# Two helices on a mixed surface: a minibinder for an anti-sigma factor antagonist

Some protein surfaces ask for only one kind of chemistry. This one asks for several at once. The target is an anti-sigma factor antagonist, a member of a family that helps bacteria control transcription by binding anti-sigma factors. The site centers on a helix where Leu60, Gly61 and Val64 offer a greasy, shallow surface, with Val98 close by. Charge surrounds it: Lys68, Arg71 and Lys97 are basic, while Asp23 and Asp56 are acidic. A binder has to cover the greasy part and also place suitable partners beside the charges.

The starting design is a 63-residue minibinder that meets the site with two helices. Helix 1 lays Ile11, Leu15 and Phe19 along the target, with Asp8 paired to the target's Lys68 and Asp22 hydrogen-bonded to its Ser57. Helix 2 adds Tyr34, Ala37 and Asp52.

Nothing here was measured at the bench: the structures and the binding outcomes alike are computed predictions.

Target sequence: MDLSVSSTEQGAVTVVHVAGEIDVYTAPLLREVLDKQVAAGRTSLVVDLEKVTFMDSTGLGVLVGRLKLVRGQNGALRIVSAQERILKVFKITGLDKVFHIYPTVDEAVEASDSNSV

Starting binder sequence: PSPEARRDVRIFLRLRRAFLRDIREATESGDTRYSGALTRSLRGATILFIEDQERYAAEEAAQ

A model of the two together, with the target as the first chain:
């Protein structure tokens, strides 16, 4: 299993750090971690994909499903990636127009702060 | 249908296209275990999409 997922809290925002490959075999771990944050009442999420080396449609499916979940609870899910290979996955599917994507965690957290007031 | 329901359709159709592309690529490369796993994942996503659309329709009817 080539995926690690961890989380840190920065004020009201939870940053979920993902490293490795997201595919049919590893996407359930990502879903589980995100679901645990939401179950704990943490619905302002930043998913950090800076160390993700591969992502297929299963990974997109997890992200879309969790976006829908947090929107239903007045939350947000923001994406961090600057890797062209990963950004292309979003662009090819048109999901770059669905997600707010930022090049750095700091920028994603900053955007969360301006929207939370 | 509601704006939320229409947006959800657009999101699902884009996701479905990504699944079908990945399934085609896995099939063409001969990775039948991976293409089978992707197919099961798409089936699950489709079921969840249908349930979501039924919920949106029920919410519209209650208004």
């Amino acid at each position: 299993m080539d995926l690690s997922v961890s989380s840190t809290e920065q004020g009201a925002v939870t940053v979920v750090h993902v490293a490795g490959e997201i595919d049919v075999y590893t996407a359930p771990l990502l879903r589980e971690v995100l679901d645990k944050q939401v179950a704990a009442g943490r619905t302002s999420l930043v998913v950090d994909l800076e160390k993700v080396t591969f992502m297929d449609s299963t990974g997109l499916g997890v992200l879309v499903g969790r976006l829908k979940l947090v929107r239903g609870q007045n939350g947000a899910l923001r994406i961090v990636s600057a890797q062209e290979r990963i950004l292309k996955v979003f662009k090819i599917t048109g999901l770059d127009k669905v997600f707010h994507i930022y090049p750095t965690v700091d920028e994603a957290v900053e955007a969360s702060d301006s929207n939370s007031v | 249908p509601s704006p939320e329901a229409r947006r959800d359709v657009r999101i699902f159709l884009r996701l479905r296209r990504a699944f079908l592309r990945d399934i085609r690529e896995a099939t063409e490369s001969g990775d039948t275990r991976y293409s089978g796993a992707l197919t099961r994942s798409l089936r699950g996503a489709t079921i969840l999409f249908i349930e979501d659309q039924e919920r949106y329709a029920a919410e519209e009817a209650a208004q």

Each mutant below was compared with the parent sequence, meaning the best design up to that point.

1. It was through A45E that the binder was modified, and its predicted affinity for the target fell. Ala45, on helix 2, had no steady contact with the target in the parent sequence. With glutamate there, the model could not settle on a dependable arrangement of the two proteins, so no new contact can be read. The contacts do not explain the loss, and the parent sequence stayed as it was.

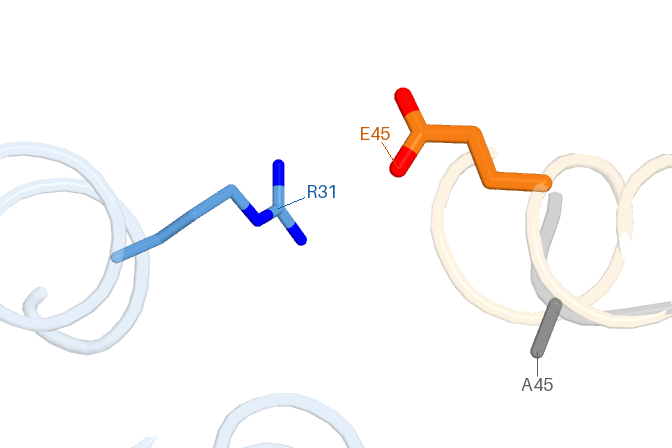
A45E on helix 2, with the target's Arg31 drawn; the old side chain is gray, the new one orange and the target's residues blue. Dashes in these pictures mark polar contacts in a single prediction; only those that persist from model to model count as bonds in the text.

2. The predicted binding call for R14L against the target was a loss. Arg14, on helix 1, had rested against the target's Thr93 and Gly94. Leucine is shorter and carries no charge, but the mutant's placement on the target was too uncertain to show what took over from those contacts. The reason therefore stays open, and the parent sequence was kept.

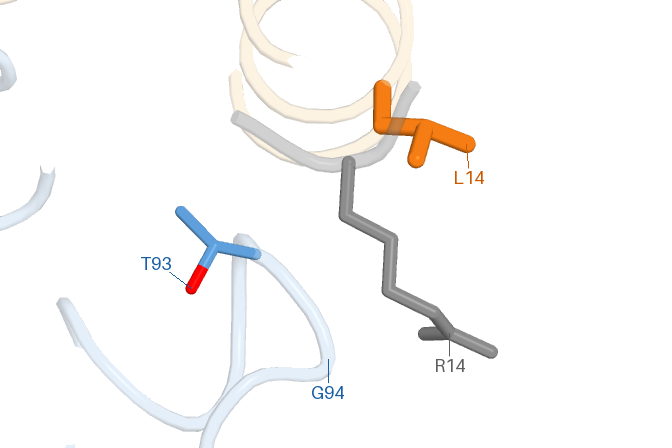
R14L on helix 1, beside the target's Thr93 and Gly94.

3. Binding-wise, the R33L mutant was predicted to be impaired. Arg33, at the start of helix 2, made only a glancing contact with the target's Tyr25. The substitution swapped a long, positive side chain for a greasy one, and again the model gave no trustworthy picture of the complex. So slight a contact does not account for the loss. The parent sequence was retained.

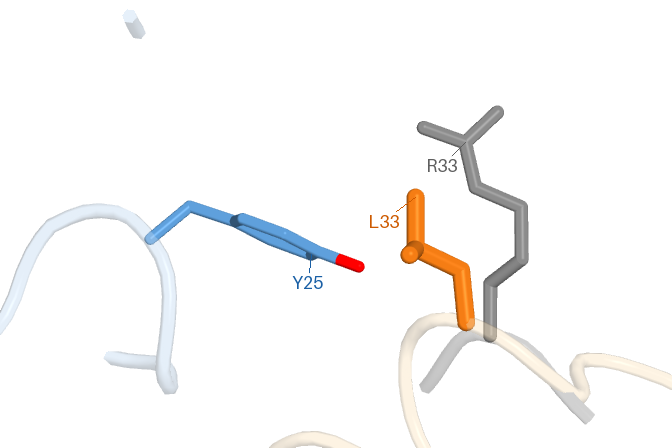
R33L on helix 2, near the target's Tyr25.

4. S41A yielded a binder that, compared with the parent sequence, was predicted to grip the target less firmly. Ser41, on helix 2, had lightly brushed the target's Val24 and Thr58. Alanine removes only a hydroxyl group, yet the modelled position of this mutant was not reliable either. Nothing in the contacts explains why so small a substitution should cost binding, and the parent sequence carried on unchanged.

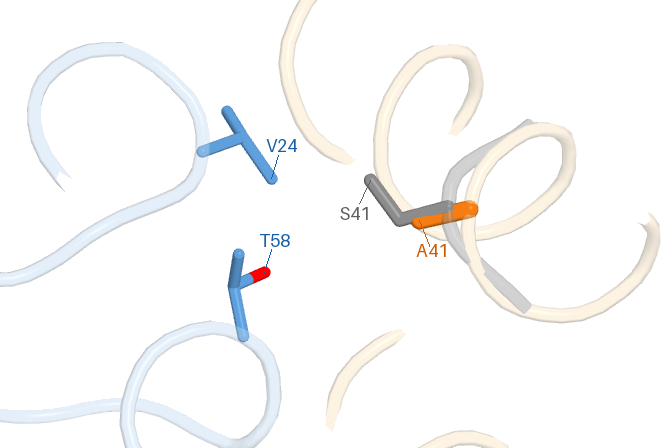
S41A on helix 2, facing the target's Val24 and Thr58.

5. Under Y34R, binding to the target was predicted to be far better. Tyr34, on helix 2, had lain against the target's Asp23, Val24 and Tyr25 and formed a hydrogen bond with Asp56. Arginine gave up that packing for a salt bridge with Asp56. Elsewhere, the binder's Arg14 now also touched the target's Leu95, and Arg33 settled against Tyr25. The likely reason is charge: a positive side chain suits an acidic neighbor. This mutant became the new parent sequence.

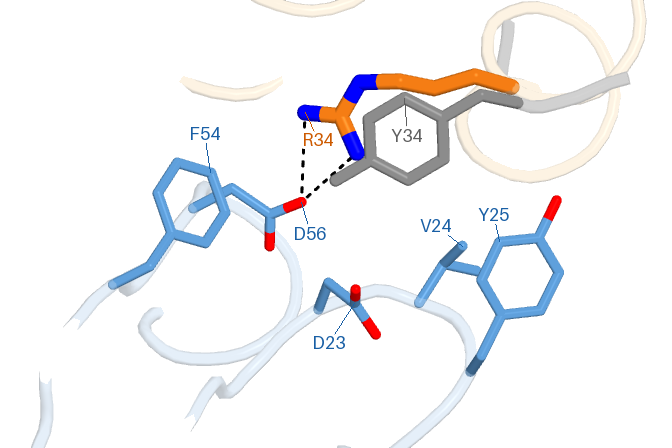
Y34R on helix 2, among the target's Asp23, Val24, Tyr25, Phe54 and Asp56.

6. When F19I was introduced, the complex with the target was predicted to be weaker. Phe19, on helix 1, had packed against the target's Ser57 and Thr58; isoleucine kept only the contact with Ser57. The binder's Leu38 picked up a contact with the target's Val24, which evidently did not make up the difference. Isoleucine's shorter side chain may simply have reached less of the surface. The parent sequence, with Arg34, was kept.

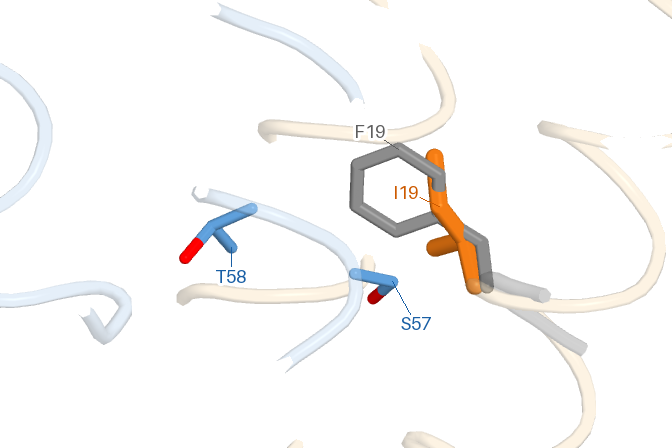
F19I on helix 1, against the target's Ser57 and Thr58.

7. It was through A45E, now made alongside Arg34, that the binder was modified, and its predicted affinity for the target rose. Ala45 still had no steady contact in this parent sequence, and Glu45 did no more than graze the target's Gly61. That is too little to explain the gain, or why the same substitution had lost ground in the starting design. The mutant became the new parent sequence, carrying both Arg34 and Glu45.

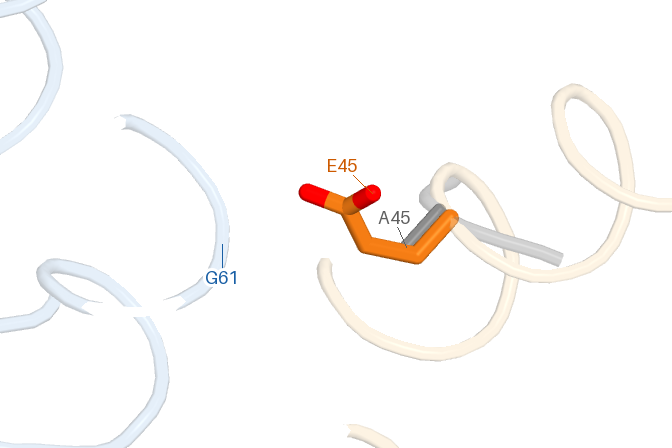
A45E on helix 2, close to the target's Gly61.

8. The predicted binding call for R14L against the target was no real change. In this parent sequence, Arg14 touched the target's Gly94 and Leu95 but also sat near Lys97, a residue of like charge. Leucine kept only the contact with Leu95. Losing some packing while escaping an awkward positive neighbor may have roughly balanced out. The parent sequence held its place.

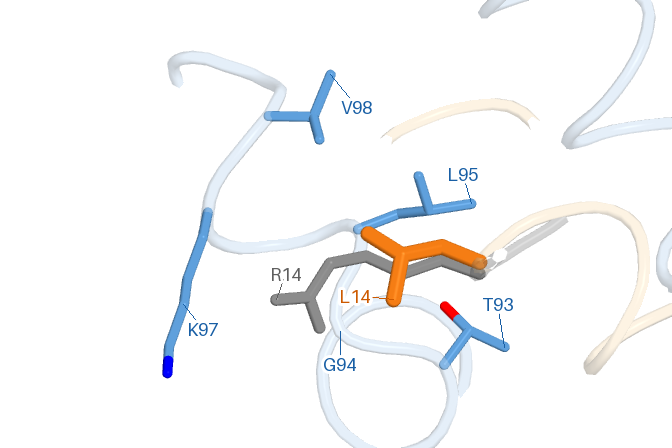
R14L on helix 1, with the target's Thr93, Gly94, Leu95, Lys97 and Val98.

9. Binding-wise, the L15F mutant was predicted to be badly impaired, a large loss. Leu15, in the middle of helix 1, packed on the target's Leu60 and Gly61, and phenylalanine still touched both. The damage showed at its neighbors: Asp8 lost its packing on the target's Lys68, and Arg14 lost its contacts with Gly94 and Leu95. Perhaps the bulkier ring did not fit without disturbing the rest of the helix. The parent sequence stayed.

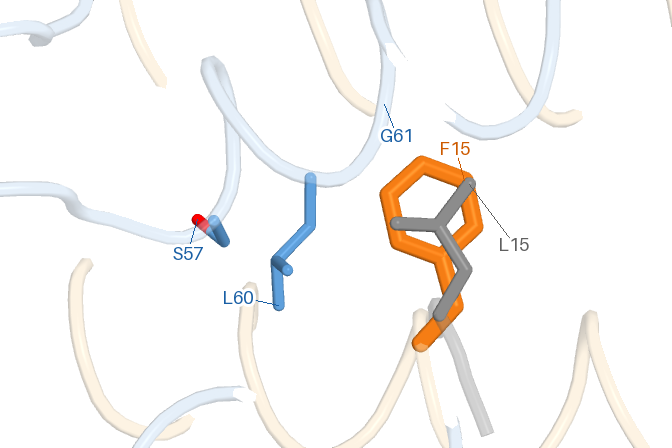
L15F on helix 1, over the target's Ser57, Leu60 and Gly61.

10. S41A yielded a binder that, compared with the parent sequence, was predicted to grip the target about as firmly. Ser41 had only brushed the target's Thr58, and Ala41 lightly touched Val24 as well as Thr58. With so little contact before or after, the hydroxyl group probably contributed little in this parent sequence, which was carried forward as it stood.

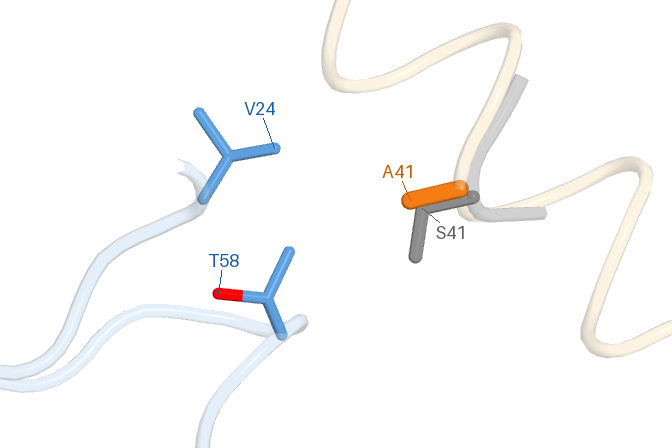
S41A on helix 2, by the target's Val24 and Thr58.

11. Under E51A, binding to the target was predicted to be more or less unaffected. Glu51, on helix 2, had no steady contact with the target, and neither did the alanine that replaced it. The one shift recorded was elsewhere: the binder's Arg14 no longer sat close to the target's Lys97. A side chain that does not reach the target can plausibly be trimmed at little cost. The parent sequence did not change.

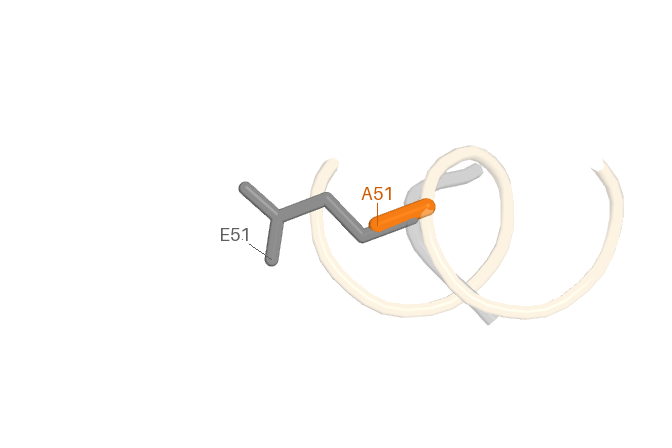
E51A on helix 2, where no target residue is close enough to be drawn.

12. When D22K was introduced, the complex with the target was predicted to be far weaker. Asp22, on helix 1, sat near the like-charged Asp56 of the target, but its side chain also hydrogen-bonded to Ser57, both to the backbone and to the side chain. Lysine formed salt bridges with the target's Glu21 and Asp23 and packed on Asp23 and Phe54, in a different pose. Reversing the charge probably cost the Ser57 bonds, and the new salt bridges did not compensate. The parent sequence remained.

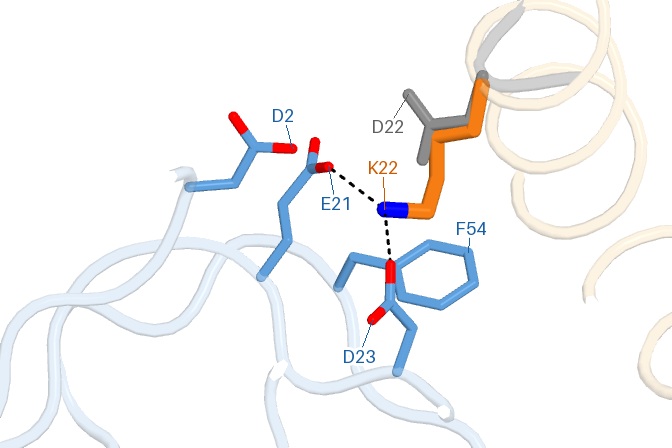
D22K on helix 1, with the target's Asp2, Glu21, Asp23 and Phe54.

13. It was through E4R that the binder was modified, and its predicted affinity for the target held roughly steady. Position 4 lies near the start of helix 1, and neither the original glutamate nor the new arginine made steady contact with the target. Even a full reversal of charge may matter little where the side chain meets nothing. The parent sequence was kept.

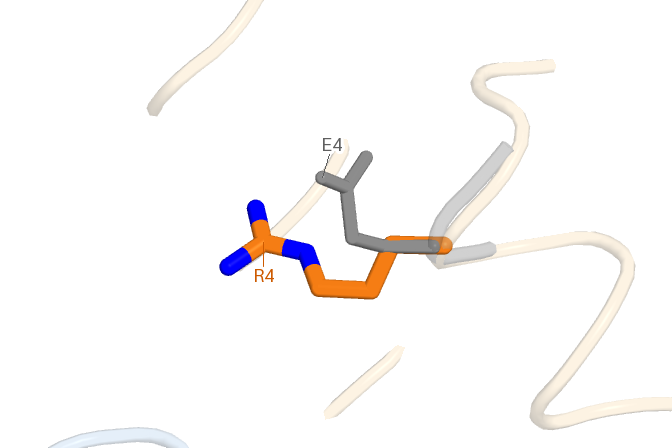
E4R on helix 1, where no target residue is close enough to be drawn.

14. The predicted binding call for D8W against the target was close to no change. Asp8, on helix 1, packed on the target's Lys68 and formed a salt bridge with it. Tryptophan gave up that charge pairing but lay across both Leu67 and Lys68. Elsewhere, the binder's Glu4 paired with the target's Arg71, Glu45 paired with Arg31, and Asp52 packed on Lys68, while Arg14 moved away from Lys97. Broad aromatic contact may have stood in for the lost charge. The parent sequence was unchanged.

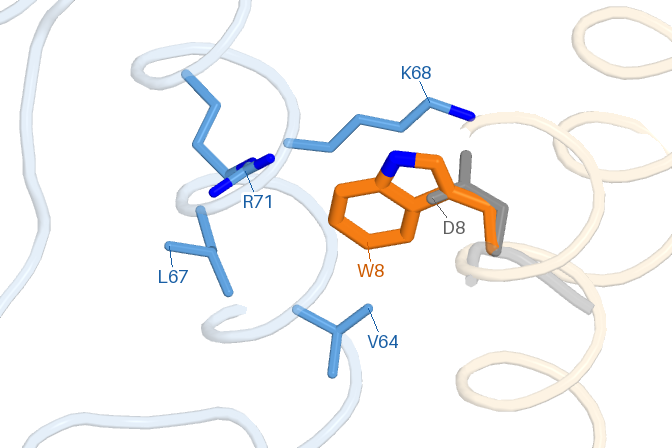
D8W on helix 1, with the target's Val64, Leu67, Lys68 and Arg71.

15. Binding-wise, the F19M mutant was predicted to be much the same. Phe19 packed on the target's Ser57 and Thr58, whereas Met19 touched only Ser57; the binder's Arg14 also lost its closeness to Lys97. Methionine is not aromatic, but it is long and greasy, which may be enough at this position. The parent sequence stayed in place.

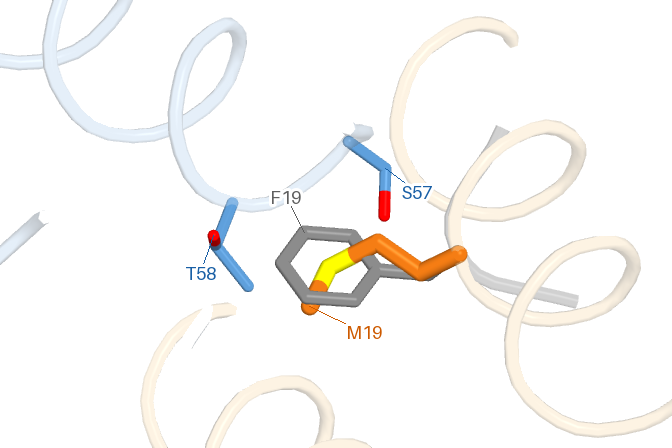
F19M on helix 1, against the target's Ser57 and Thr58.

16. F19I, made this time alongside Arg34 and Glu45, yielded a binder that, compared with the parent sequence, was predicted to grip the target less firmly. As before, isoleucine held on to Ser57 and lost Thr58. Methionine had lost Thr58 too without a clear penalty, so that contact alone cannot be the reason. Isoleucine's shorter, branched shape is a likelier one. The parent sequence stood.

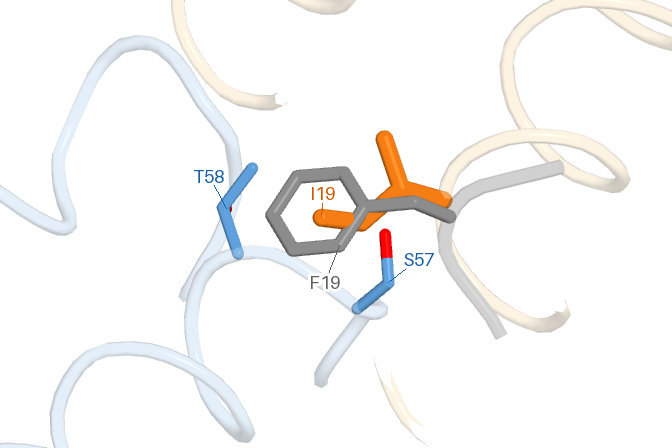
F19I on helix 1, with the target's Ser57 and Thr58.

The best design overall was therefore the starting binder with Y34R/A45E, predicted to bind far better than the original.

Final binder sequence: PSPEARRDVRIFLRLRRAFLRDIREATESGDTRRSGALTRSLRGETILFIEDQERYAAEEAAQ

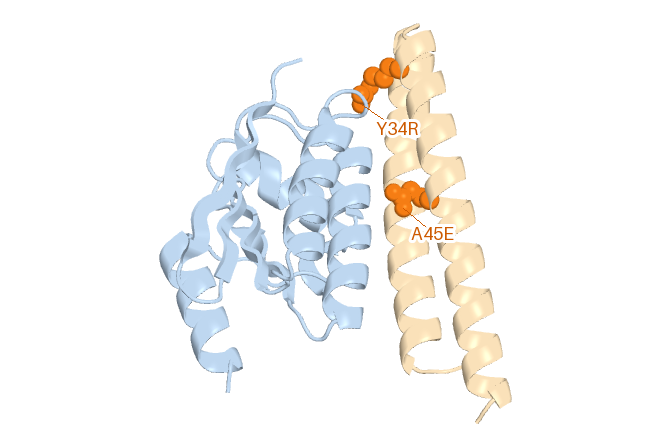
The whole final complex, with the target in pale blue, the binder in pale orange and the side chains that differ from the start, Arg34 and Glu45, as orange spheres.

What does this target want from a binder? The predictions favor a greasy strip along helix 1, flanked by well-placed charge. Position 15 favors leucine on the target's Leu60 and Gly61, and the larger phenylalanine is best avoided. Position 19 favors a long, greasy side chain, either phenylalanine or methionine; isoleucine lost ground both times. Ile11, against Val64 and Val98, and the small Ala37, against Val24, appear to belong to the same greasy contact, though neither was varied.

Among the charged positions, 34 stands out: arginine beside the target's Asp56 brought the largest predicted gain. Position 22 favors aspartate, which bonds to Ser57, and lysine there should be avoided. Near Lys68, position 8 accepted either an acid or a broad aromatic, while Asp52, also paired with Lys68, went untested.

Other lessons carry more doubt. Glu45 helped only once Arg34 was present, for reasons the contacts do not show. R14L and S41A were losses in the starting design but nearly neutral later, so a substitution's value can depend on its background. Leucine at position 33 was unfavorable in its only trial, in the starting design. Positions 4 and 51, which do not reach the target, look free to vary, at least for the substitutions tried.